# Mutations in a minibinder against a TPP-binding domain protein

The target was a thiamine pyrophosphate (TPP) enzyme N-terminal TPP-binding domain-containing protein from Planctomycetota.

Target sequence: MFSGEQIVAELTEMGITHIVWLPDSTLGQWESALQDASGMTLVRVCREGEAWAVAMGLELGGAKPLVMIQCTGLFDSGDSLRNALYDYGVPLFAVIGYRNALNPAADDSARTYTEPNLKSWNIEYRLIDSSGKLPELKAHYSTCRQARRPGAVLIAEGRM

Starting minibinder, 64 residues: GLKERRQRAIEQVKQAIKDYTEESGGGFIYAVFAEWNEEINKEELVLHAISRETGDVDTFRFVV

Structure prediction before any mutation:
Amino acid sequence: MFSGEQIVAELTEMGITHIVWLPDSTLGQWESALQDASGMTLVRVCREGEAWAVAMGLELGGAKPLVMIQCTGLFDSGDSLRNALYDYGVPLFAVIGYRNALNPAADDSARTYTEPNLKSWNIEYRLIDSSGKLPELKAHYSTCRQARRPGAVLIAEGRM
Amino acid sequence: GLKERRQRAIEQVKQAIKDYTEESGGGFIYAVFAEWNEEINKEELVLHAISRETGDVDTFRFVV
């Protein structure tokens, strides 16, 4: 897992203005760094539907939001995600904590179904599973923004 | 059709956000979602303007 400082630096380079955040065990170590980051607002929500709605409102208002959730939150996003990304075509972007991505022995259904879920939504994503791949976050974000498409990055949980 | 009506609702929401931000001087988070209105049997795009200072919410609805 990358440090909160590393993530803040990358998000700053991307020009992210708001992080729409649900607390979770996978990404929780980043919370204090995200809260303290100048130039970005950490917006805490209680449900994934709220995360997509807030991100949609921020985007439509001209901000540069990013949704930050765990992979089980992707599963819970269902109708809100479909509405924002599919029905209304708002090109939102998510960073997703990929639980047990580097621990196949855990036999975790969250690991098994995360990528199939993204594929079923036709969301183009990149998997960051090693320390050298962090720059792919900014690169993929930039590509999706230029194409006006939704996108995601999976940050692998575990030792890189 | 439905695609055109949804795009019109998006433009109305964008304008409402702009107007609200200018009148208030900022300080709000905006949430936007669609829901079905059973009373009129139509989709609505809903805008919540949420005060960062107080948590108070103003709600605007746009028929699709």
């Amino acid at each position: 897992m990358f440090s909160g400082e590393q993530i803040v630096a990358e998000l700053t380079e991307m020009g992210i203005t708001h992080i729409v955040w649900l607390p979770d065990s996978t990404l929780g170590q980043w919370e204090s760094a995200l809260q303290d980051a100048s130039g970005m607002t950490l917006v805490r929500v209680c449900r994934e539907g709220e995360a997509w709605a807030v991100a949609m409102g921020l985007e439509l208002g001209g901000a540069k939001p990013l949704v930050m959730i765990q992979c089980t939150g992707l599963f819970d996003s269902g109708d809100s995600l479909r509405n924002a990304l599919y029905d209304y075509g708002v090109p939102l972007f998510a960073v997703i904590g990929y639980r047990n991505a580097l621990n196949p022995a855990a036999d975790d259904s969250a690991r098994t179904y995360t990528e199939p879920n993204l594929k079923s939504w036709n969301i183009e994503y990149r998997l960051i599973d090693s320390s050298g791949k962090l720059p792919e976050l900014k690169a993929h974000y930039s590509t999706c923004r230029q194409a006006r498409r939704p996108g995601a990055v999976l940050i692998a949980e575990g030792r890189m | 059709g439905l695609k055109e009506r949804r795009q019109r609702a998006i433009e109305q929401v964008k304008q409402a956000i702009k107007d609200y931000t200018e009148e208030s001087g900022g300080g709000f988070i905006y949430a936007v979602f669609a829901e079905w209105n059973e009373e009129i049997n139509k989709e609505e795009l809903v805008l919540h303007a949420i005060s960062r200072e107080t948590g108070d919410v103003d709600t605007f609805r746009f028929v699709v």

The site had two parts. On the target helix carrying Ala53 through Gly61, the binder's first strand laid down Tyr30 through Phe33, while Ile10, Lys14 and Ile17 of its first helix gathered around target Leu60. At the neighbouring patch of target Asn83, Asp87 and the loop residue Tyr88, the binder made polar bonds and surrounded the tyrosine with side chains.

All structures and outcomes here were computed, and none was confirmed by experiment. Each design was made from, and compared with, the best one so far, called the parent. Mutations always refer to the binder.

## Val32Ala

Val32Ala, in the first strand, ranked higher and became the parent. Valine had rested against target Met56, Gly57 and Leu60; alanine kept Met56 and the backbone hydrogen bond to target Ala53. Binder Val13 also replaced Ile10 against target Leu60. Where two backbones come this close, a small side chain probably lets the strand seat more comfortably.

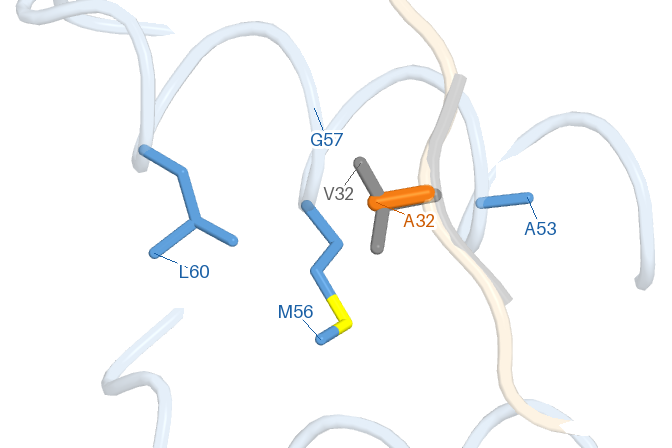
Val32Ala, with the old side chain in gray, the new one in orange, and target Ala53, Met56, Gly57 and Leu60 in blue. Throughout, dashed lines are the polar contacts of just the one model drawn; the text counts only contacts that most of the models share.

## Val64Asn

Val64Asn, at the C-terminus, was predicted to destabilize the complex and was dropped. Valine had only grazed target Tyr88, whereas asparagine hydrogen-bonded to it. The contacts did not explain the loss, though an exposed hydrogen bond often gains little over one to water.

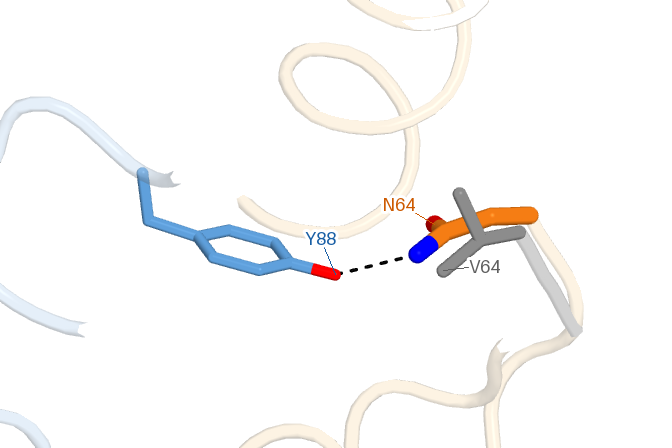
Val64Asn beside target Tyr88.

## Tyr30Leu/Glu43Tyr

Tyr30Leu/Glu43Tyr ranked far lower than the parent. Binder Tyr30 had covered target Gly57, and Glu43, in the second strand, had leaned on target Tyr88 and hydrogen-bonded to it. The variant could not be placed reliably on the target, so its contacts were unknown and the blame could not be divided.

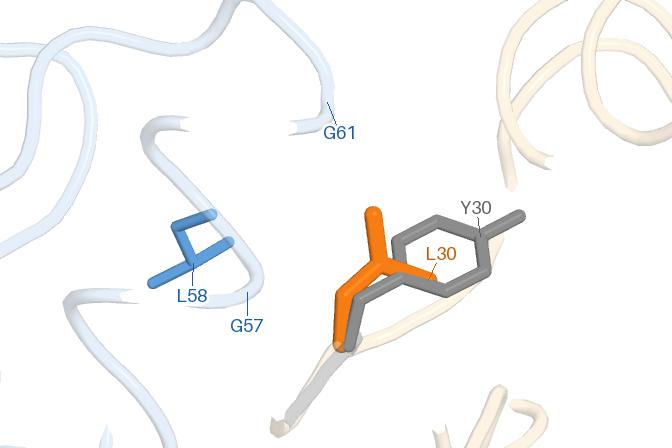
Tyr30Leu with target Gly57, Leu58 and Gly61.

## Ala34Gly/Val64Tyr

With Ala34Gly/Val64Tyr, the binder was predicted to bind more weakly. Glycine kept the first strand's backbone hydrogen bond to target Asn83 but lost alanine's contact with target Tyr88, and binder Glu43 stopped packing there too. The new Tyr64 met that ring and hydrogen-bonded to it. The missing methyl group or a looser strand may have outweighed this addition.

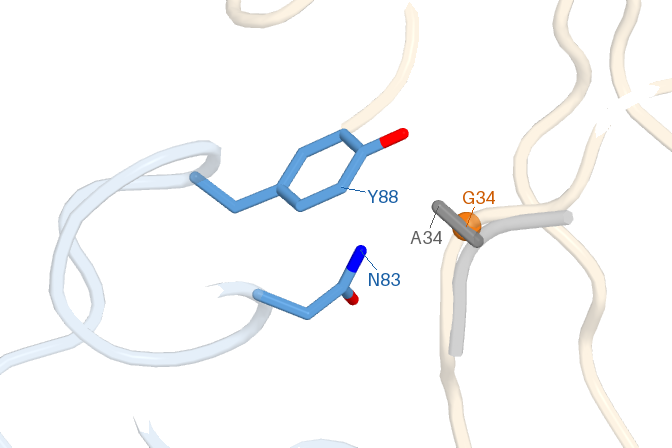
Ala34Gly with target Asn83 and Tyr88.

## Tyr30Arg/Arg52Thr

Tyr30Arg/Arg52Thr was expected to hurt badly. Arg30 still lay against target Gly57, while Thr52, in a loop, gave up arginine's faint contact with target Thr41. A glycine leaves a flat spot on a helix, which an aromatic ring plausibly covers better than a flexible, charged chain, but neither mutation was tested alone.

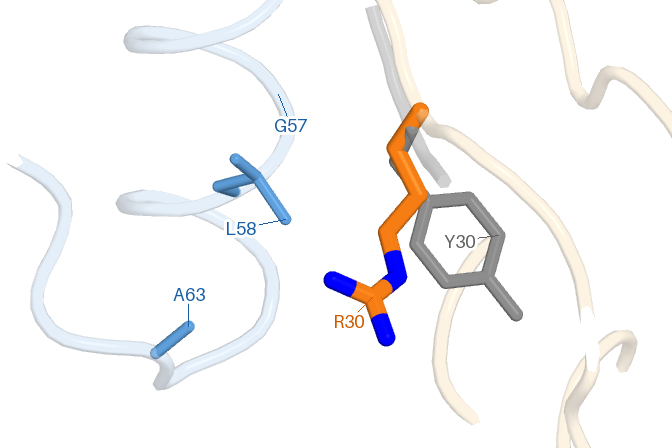
Tyr30Arg with target Gly57, Leu58 and Ala63.

## Arg6His/Ala31Tyr

Arg6His/Ala31Tyr was predicted to destabilize the complex severely, and no dependable binding arrangement emerged. In the parent, Arg6 of the first helix had formed a salt bridge with target Asp87 and lain along Tyr88, while binder Ala31 nestled against target Ala53 and Val54. Histidine is shorter and mostly neutral, and tyrosine is far bulkier than alanine, so lost charge pairing and crowding were both plausible.

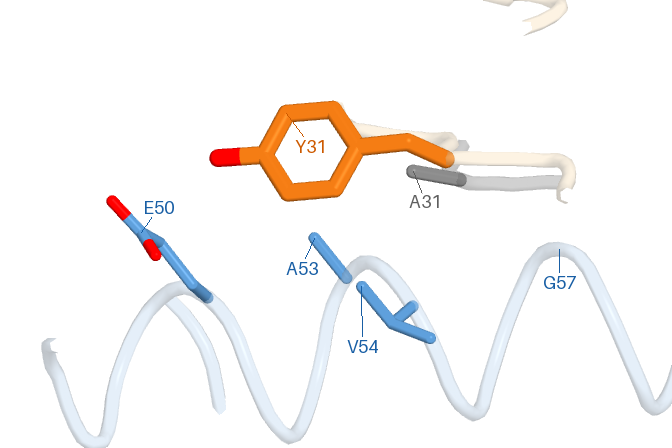
Ala31Tyr with target Glu50, Ala53, Val54 and Gly57.

## Ile17His

On its own, Ile17His ranked far lower. Isoleucine, in the first helix, had covered target Leu60 and Gly61; histidine stayed on Gly61 and hydrogen-bonded to its backbone, but left Leu60. Binder Lys14, Tyr30 and Ala31 also lost target Leu60, Gly57 and Ala53, respectively, although binder Ile29 picked up Gly57. The polar ring apparently unsettled hydrophobic packing well beyond its own position.

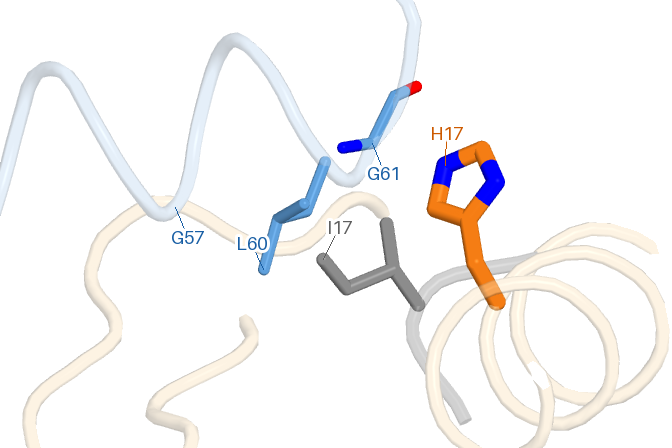
Ile17His with target Gly57, Leu60 and Gly61.

## Ile10Asn/Tyr30Gly

The Ile10Asn/Tyr30Gly design was predicted to bind much more weakly. Asn10 retained isoleucine's contact with target Tyr88, hydrogen-bonded to its backbone and reached target Leu60. Gly30 merely skimmed target Val54, Gly57 and Leu58. Removing the ring from Gly57 was one likely cost, and putting a polar amide among hydrophobic neighbours was another.

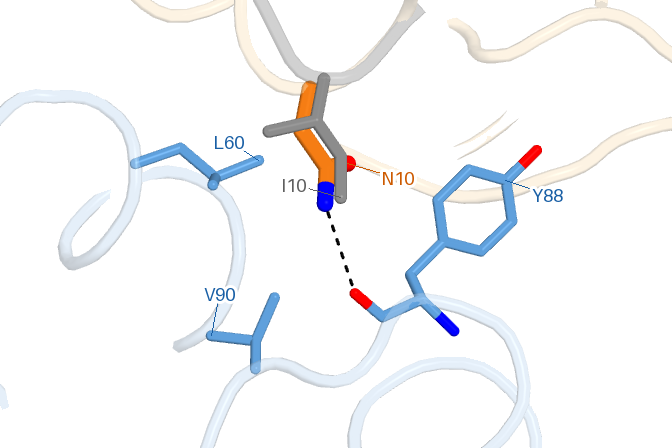
Ile10Asn with target Leu60, Tyr88 and Val90.

## Glu43Trp

Glu43Trp was expected to hurt greatly. Glutamate had touched target Tyr88 and hydrogen-bonded to it, but with tryptophan the binder's placement became uncertain. The large indole may not have fitted beside a tyrosine already surrounded by binder side chains.

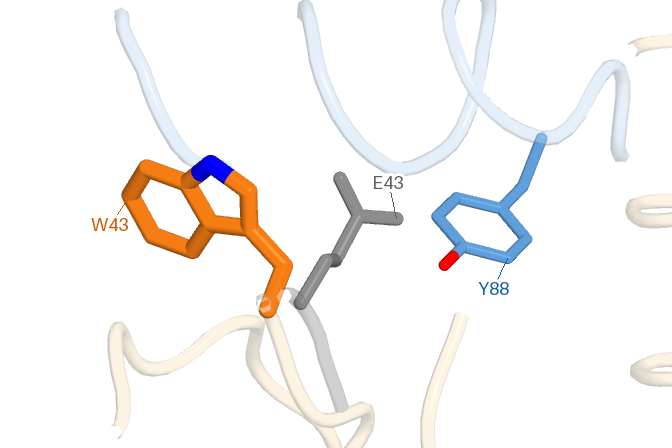
Glu43Trp laid onto the parent's pose, beside target Tyr88.

## Ile10Leu/Phe33Tyr

Ile10Leu/Phe33Tyr ranked far lower, conservative though both mutations were. Leu10 kept target Tyr88 and added Leu60, and Tyr33 sat on target Ala53 as phenylalanine had. Elsewhere, binder Val13 and Lys14 lost target Leu60, binder Tyr30 lost target Gly57, and binder Ile29 met target Gly57 and Gly61. This suggested a poorer seating along the target helix, which either mutation could have caused.

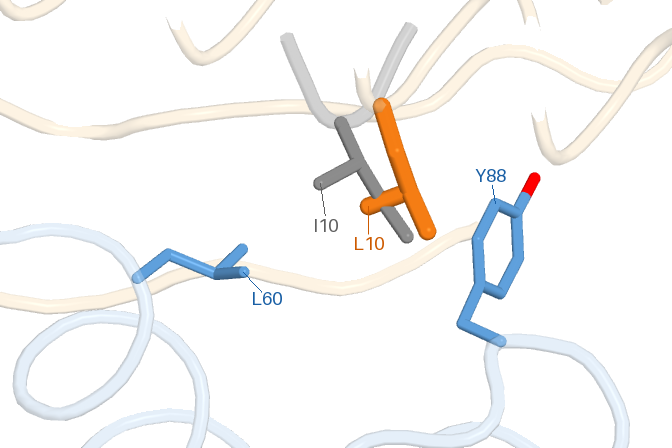
Ile10Leu with target Leu60 and Tyr88.

## Ile10Tyr/Ala32Leu

Together, Ile10Tyr/Ala32Leu were predicted to destabilize the complex strongly, leaving no trustworthy picture of the interface. Binder Ile10 had touched target Tyr88, and Ala32 had sat against target Met56 with its backbone bonded to Ala53. Enlarging both side chains probably overfilled the space between the proteins.

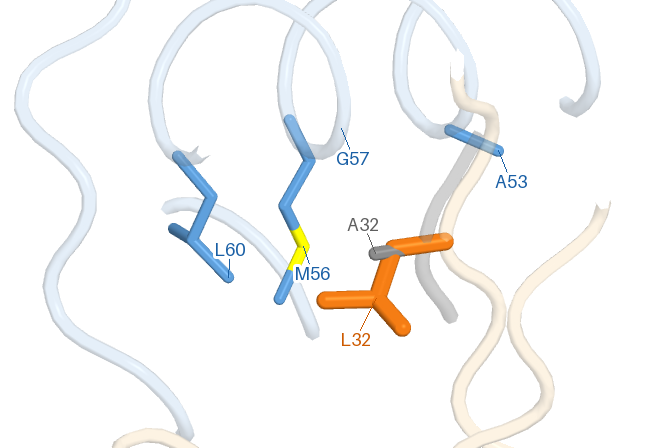
Ala32Leu with target Ala53, Met56, Gly57 and Leu60.

## Gly26Asp/Arg52Met

Gly26Asp/Arg52Met was expected to help, and both loop mutations joined Val32Ala in the parent. Position 26 had no persistent target contact before or after, and Met52 only brushed target Thr41, as arginine had. Binder Glu43 stopped packing against target Tyr88 but kept its hydrogen bond. The pair made the binder more negative, but the contacts did not explain the gain.

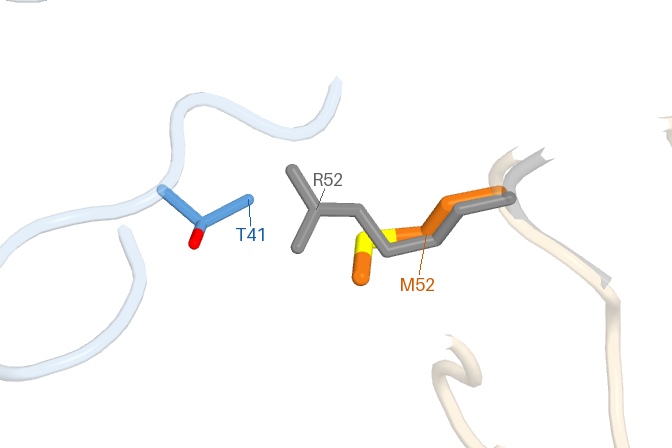
Arg52Met beside target Thr41.

## Arg6Leu/Glu43Trp

Arg6Leu/Glu43Trp ranked far lower than the new parent, with no well-defined position on the target. Leucine could not reproduce the salt bridge to target Asp87, and tryptophan replaced the carboxylate bonded to target Tyr88. Because Glu43Trp had been so damaging alone, this design said little about Arg6.

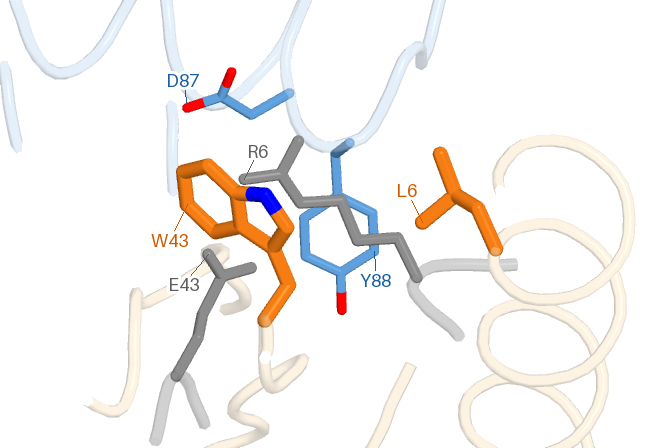
Arg6Leu/Glu43Trp with target Asp87 and Tyr88.

## Ala32Ile/Ala34Leu

Ala32Ile/Ala34Leu gave a design predicted to bind more weakly. Ile32 kept alanine's interactions and, like the original valine, reached target Gly57 and Leu60; binder Ile10 again replaced Val13 on that leucine. Leu34 touched target Asn83 and Tyr88 without the backbone hydrogen bond to Asn83, and binder Glu43 resumed packing on Tyr88. The lower rank despite added contact suggested that this face of the strand preferred compact residues.

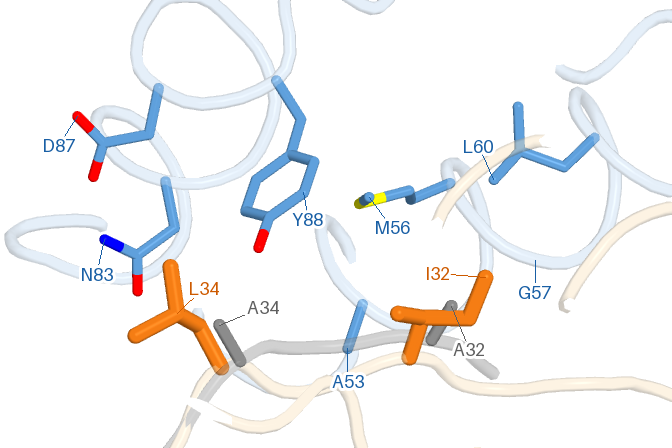
Ala32Ile/Ala34Leu with target Ala53, Met56, Gly57, Leu60, Asn83, Asp87 and Tyr88.

## Asn41Asp

Asn41Asp left the ranking essentially unchanged and was not kept. Neither side chain at this second-strand position engaged the target consistently, which probably explained the indifference to the added charge.

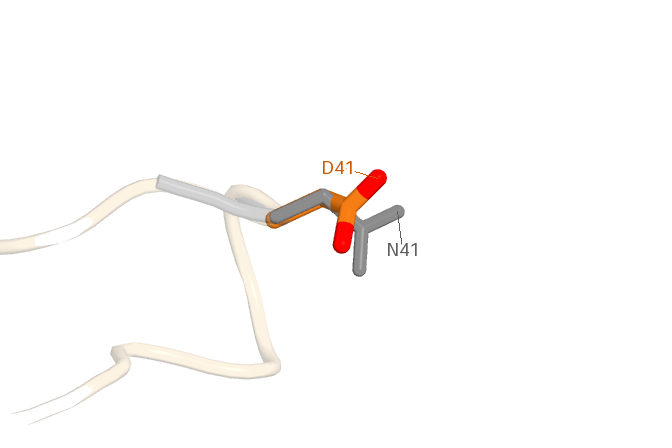
Asn41Asp, with no target residue near enough to be drawn.

## Ile10Asp/Tyr30Trp

Ile10Asp/Tyr30Trp was expected to hurt severely, and the prediction did not settle on a credible complex. Aspartate put a charge where isoleucine had met target Tyr88, and tryptophan enlarged the ring that had covered target Gly57. Burying a carboxylate is costly, but the indole could also have fitted poorly.

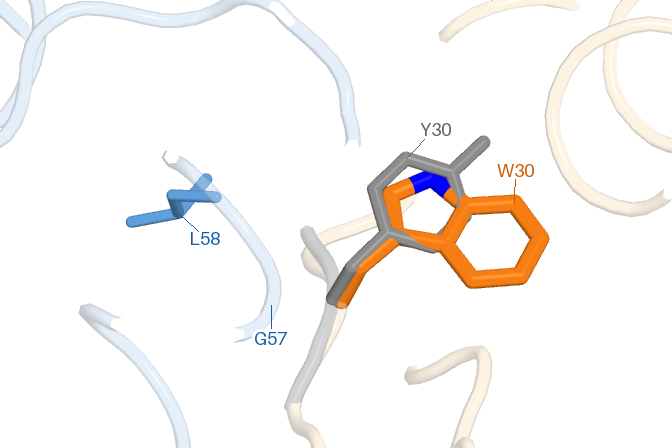
Tyr30Trp with target Gly57 and Leu58.

## Phe33Trp/Val64Ser

Phe33Trp/Val64Ser ranked about level with the parent, which was retained. Trp33 rested on target Ala53 as phenylalanine had, and Ser64 turned a glancing contact with target Tyr88 into a hydrogen bond. Binder Ile10 gained packing on target Leu60, and binder Glu43 on Tyr88. Position 33 seemed to have room for a larger ring, though the pair brought no net benefit.

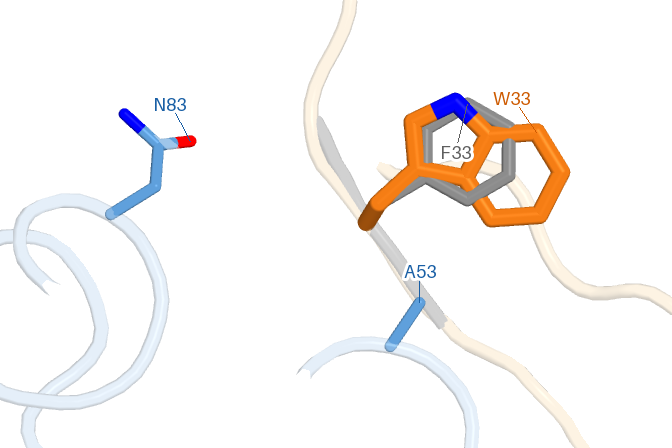
Phe33Trp with target Ala53 and Asn83.

## Glu43Thr

Glu43Thr was expected neither to help nor to hurt, and was not carried forward. Threonine lost the hydrogen bond to target Tyr88 and scarcely reached it, while binder Ile10 gained target Leu60. The bond therefore looked dispensable, pointing to bulk as the earlier problem with tryptophan here.

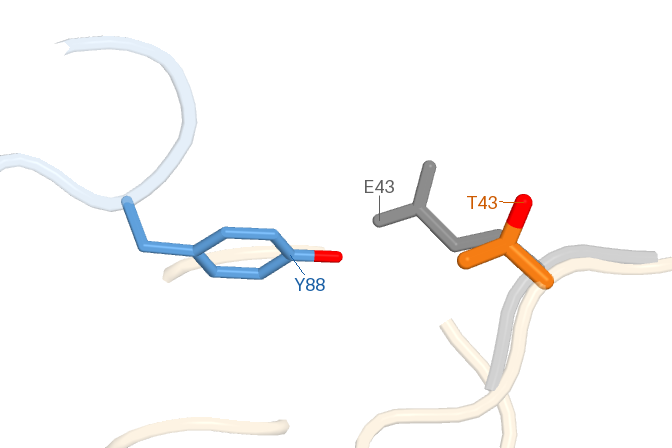
Glu43Thr beside target Tyr88.

## Ser24Lys/Ala34Pro

With Ser24Lys/Ala34Pro, the binder was predicted to bind more tightly, and both mutations were kept. Position 24, in the first helix, made no lasting target contact either way. Proline, lacking an amide hydrogen, gave up the backbone bond to target Asn83 but packed against both Asn83 and Tyr88. Its compact ring may have filled the space and stiffened the strand, although an indirect contribution from Lys24 could not be excluded.

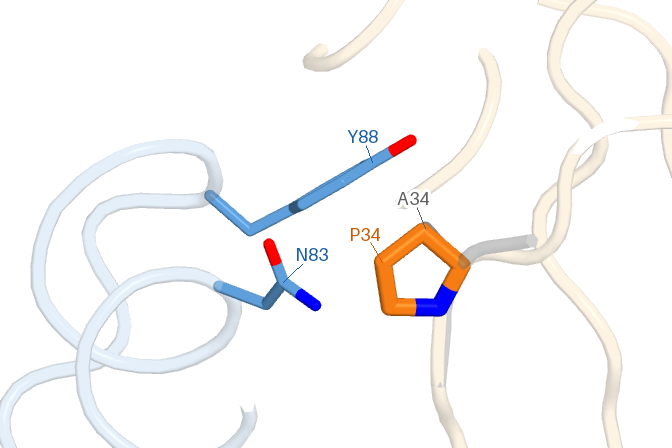
Ala34Pro with target Asn83 and Tyr88.

## Ser24Lys/Gly26Asp/Val32Ala/Ala34Pro/Arg52Met

The best design carried these five mutations and ranked far higher than the start. Its interface was predicted with confidence and included binder Ile29 against target Val43 and Leu58.

Final sequence: GLKERRQRAIEQVKQAIKDYTEEKGDGFIYAAFPEWNEEINKEELVLHAISMETGDVDTFRFVV

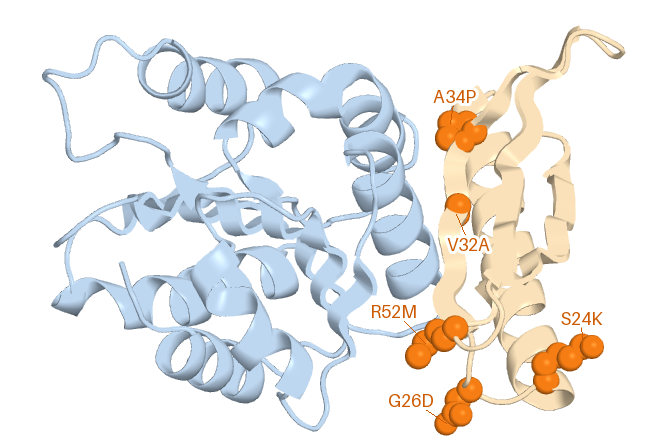
The whole final complex, with the target in pale blue, the binder in pale orange and the side chains that differ from the start as orange spheres.

## What this target wants from a binder

Along the target helix, the predictions favored a closely seated strand, its backbone bonded to target Ala53. Alanine at binder position 32 was the only improvement isolated by a single mutation. Around it, the best design kept an aromatic Tyr30 over target Gly57, a small Ala31 and an aromatic Phe33. Binder Val13, Lys14 and Ile17 enclosed target Leu60, with hydrophobic isoleucine strongly preferred to histidine at 17.

Around target Tyr88, the favored binder had Ile10, Leu45, a compact proline at 34 and a modest side chain at 43, either glutamate or threonine. Its Arg6 paired with target Asp87. Support for positions 6, 10, 30, 31, 33 and 34 came only from paired mutations, and Leu45 was never varied.

The predictions argued against tryptophan at 43 and, less directly, against bulk at 31 or 32, glycine or leucine at 34, and replacing Ile10 or Tyr30. New hydrogen bonds from positions 10, 17 and 64 never came with a higher rank, so close, largely nonpolar fit appeared to matter more than added polar contacts.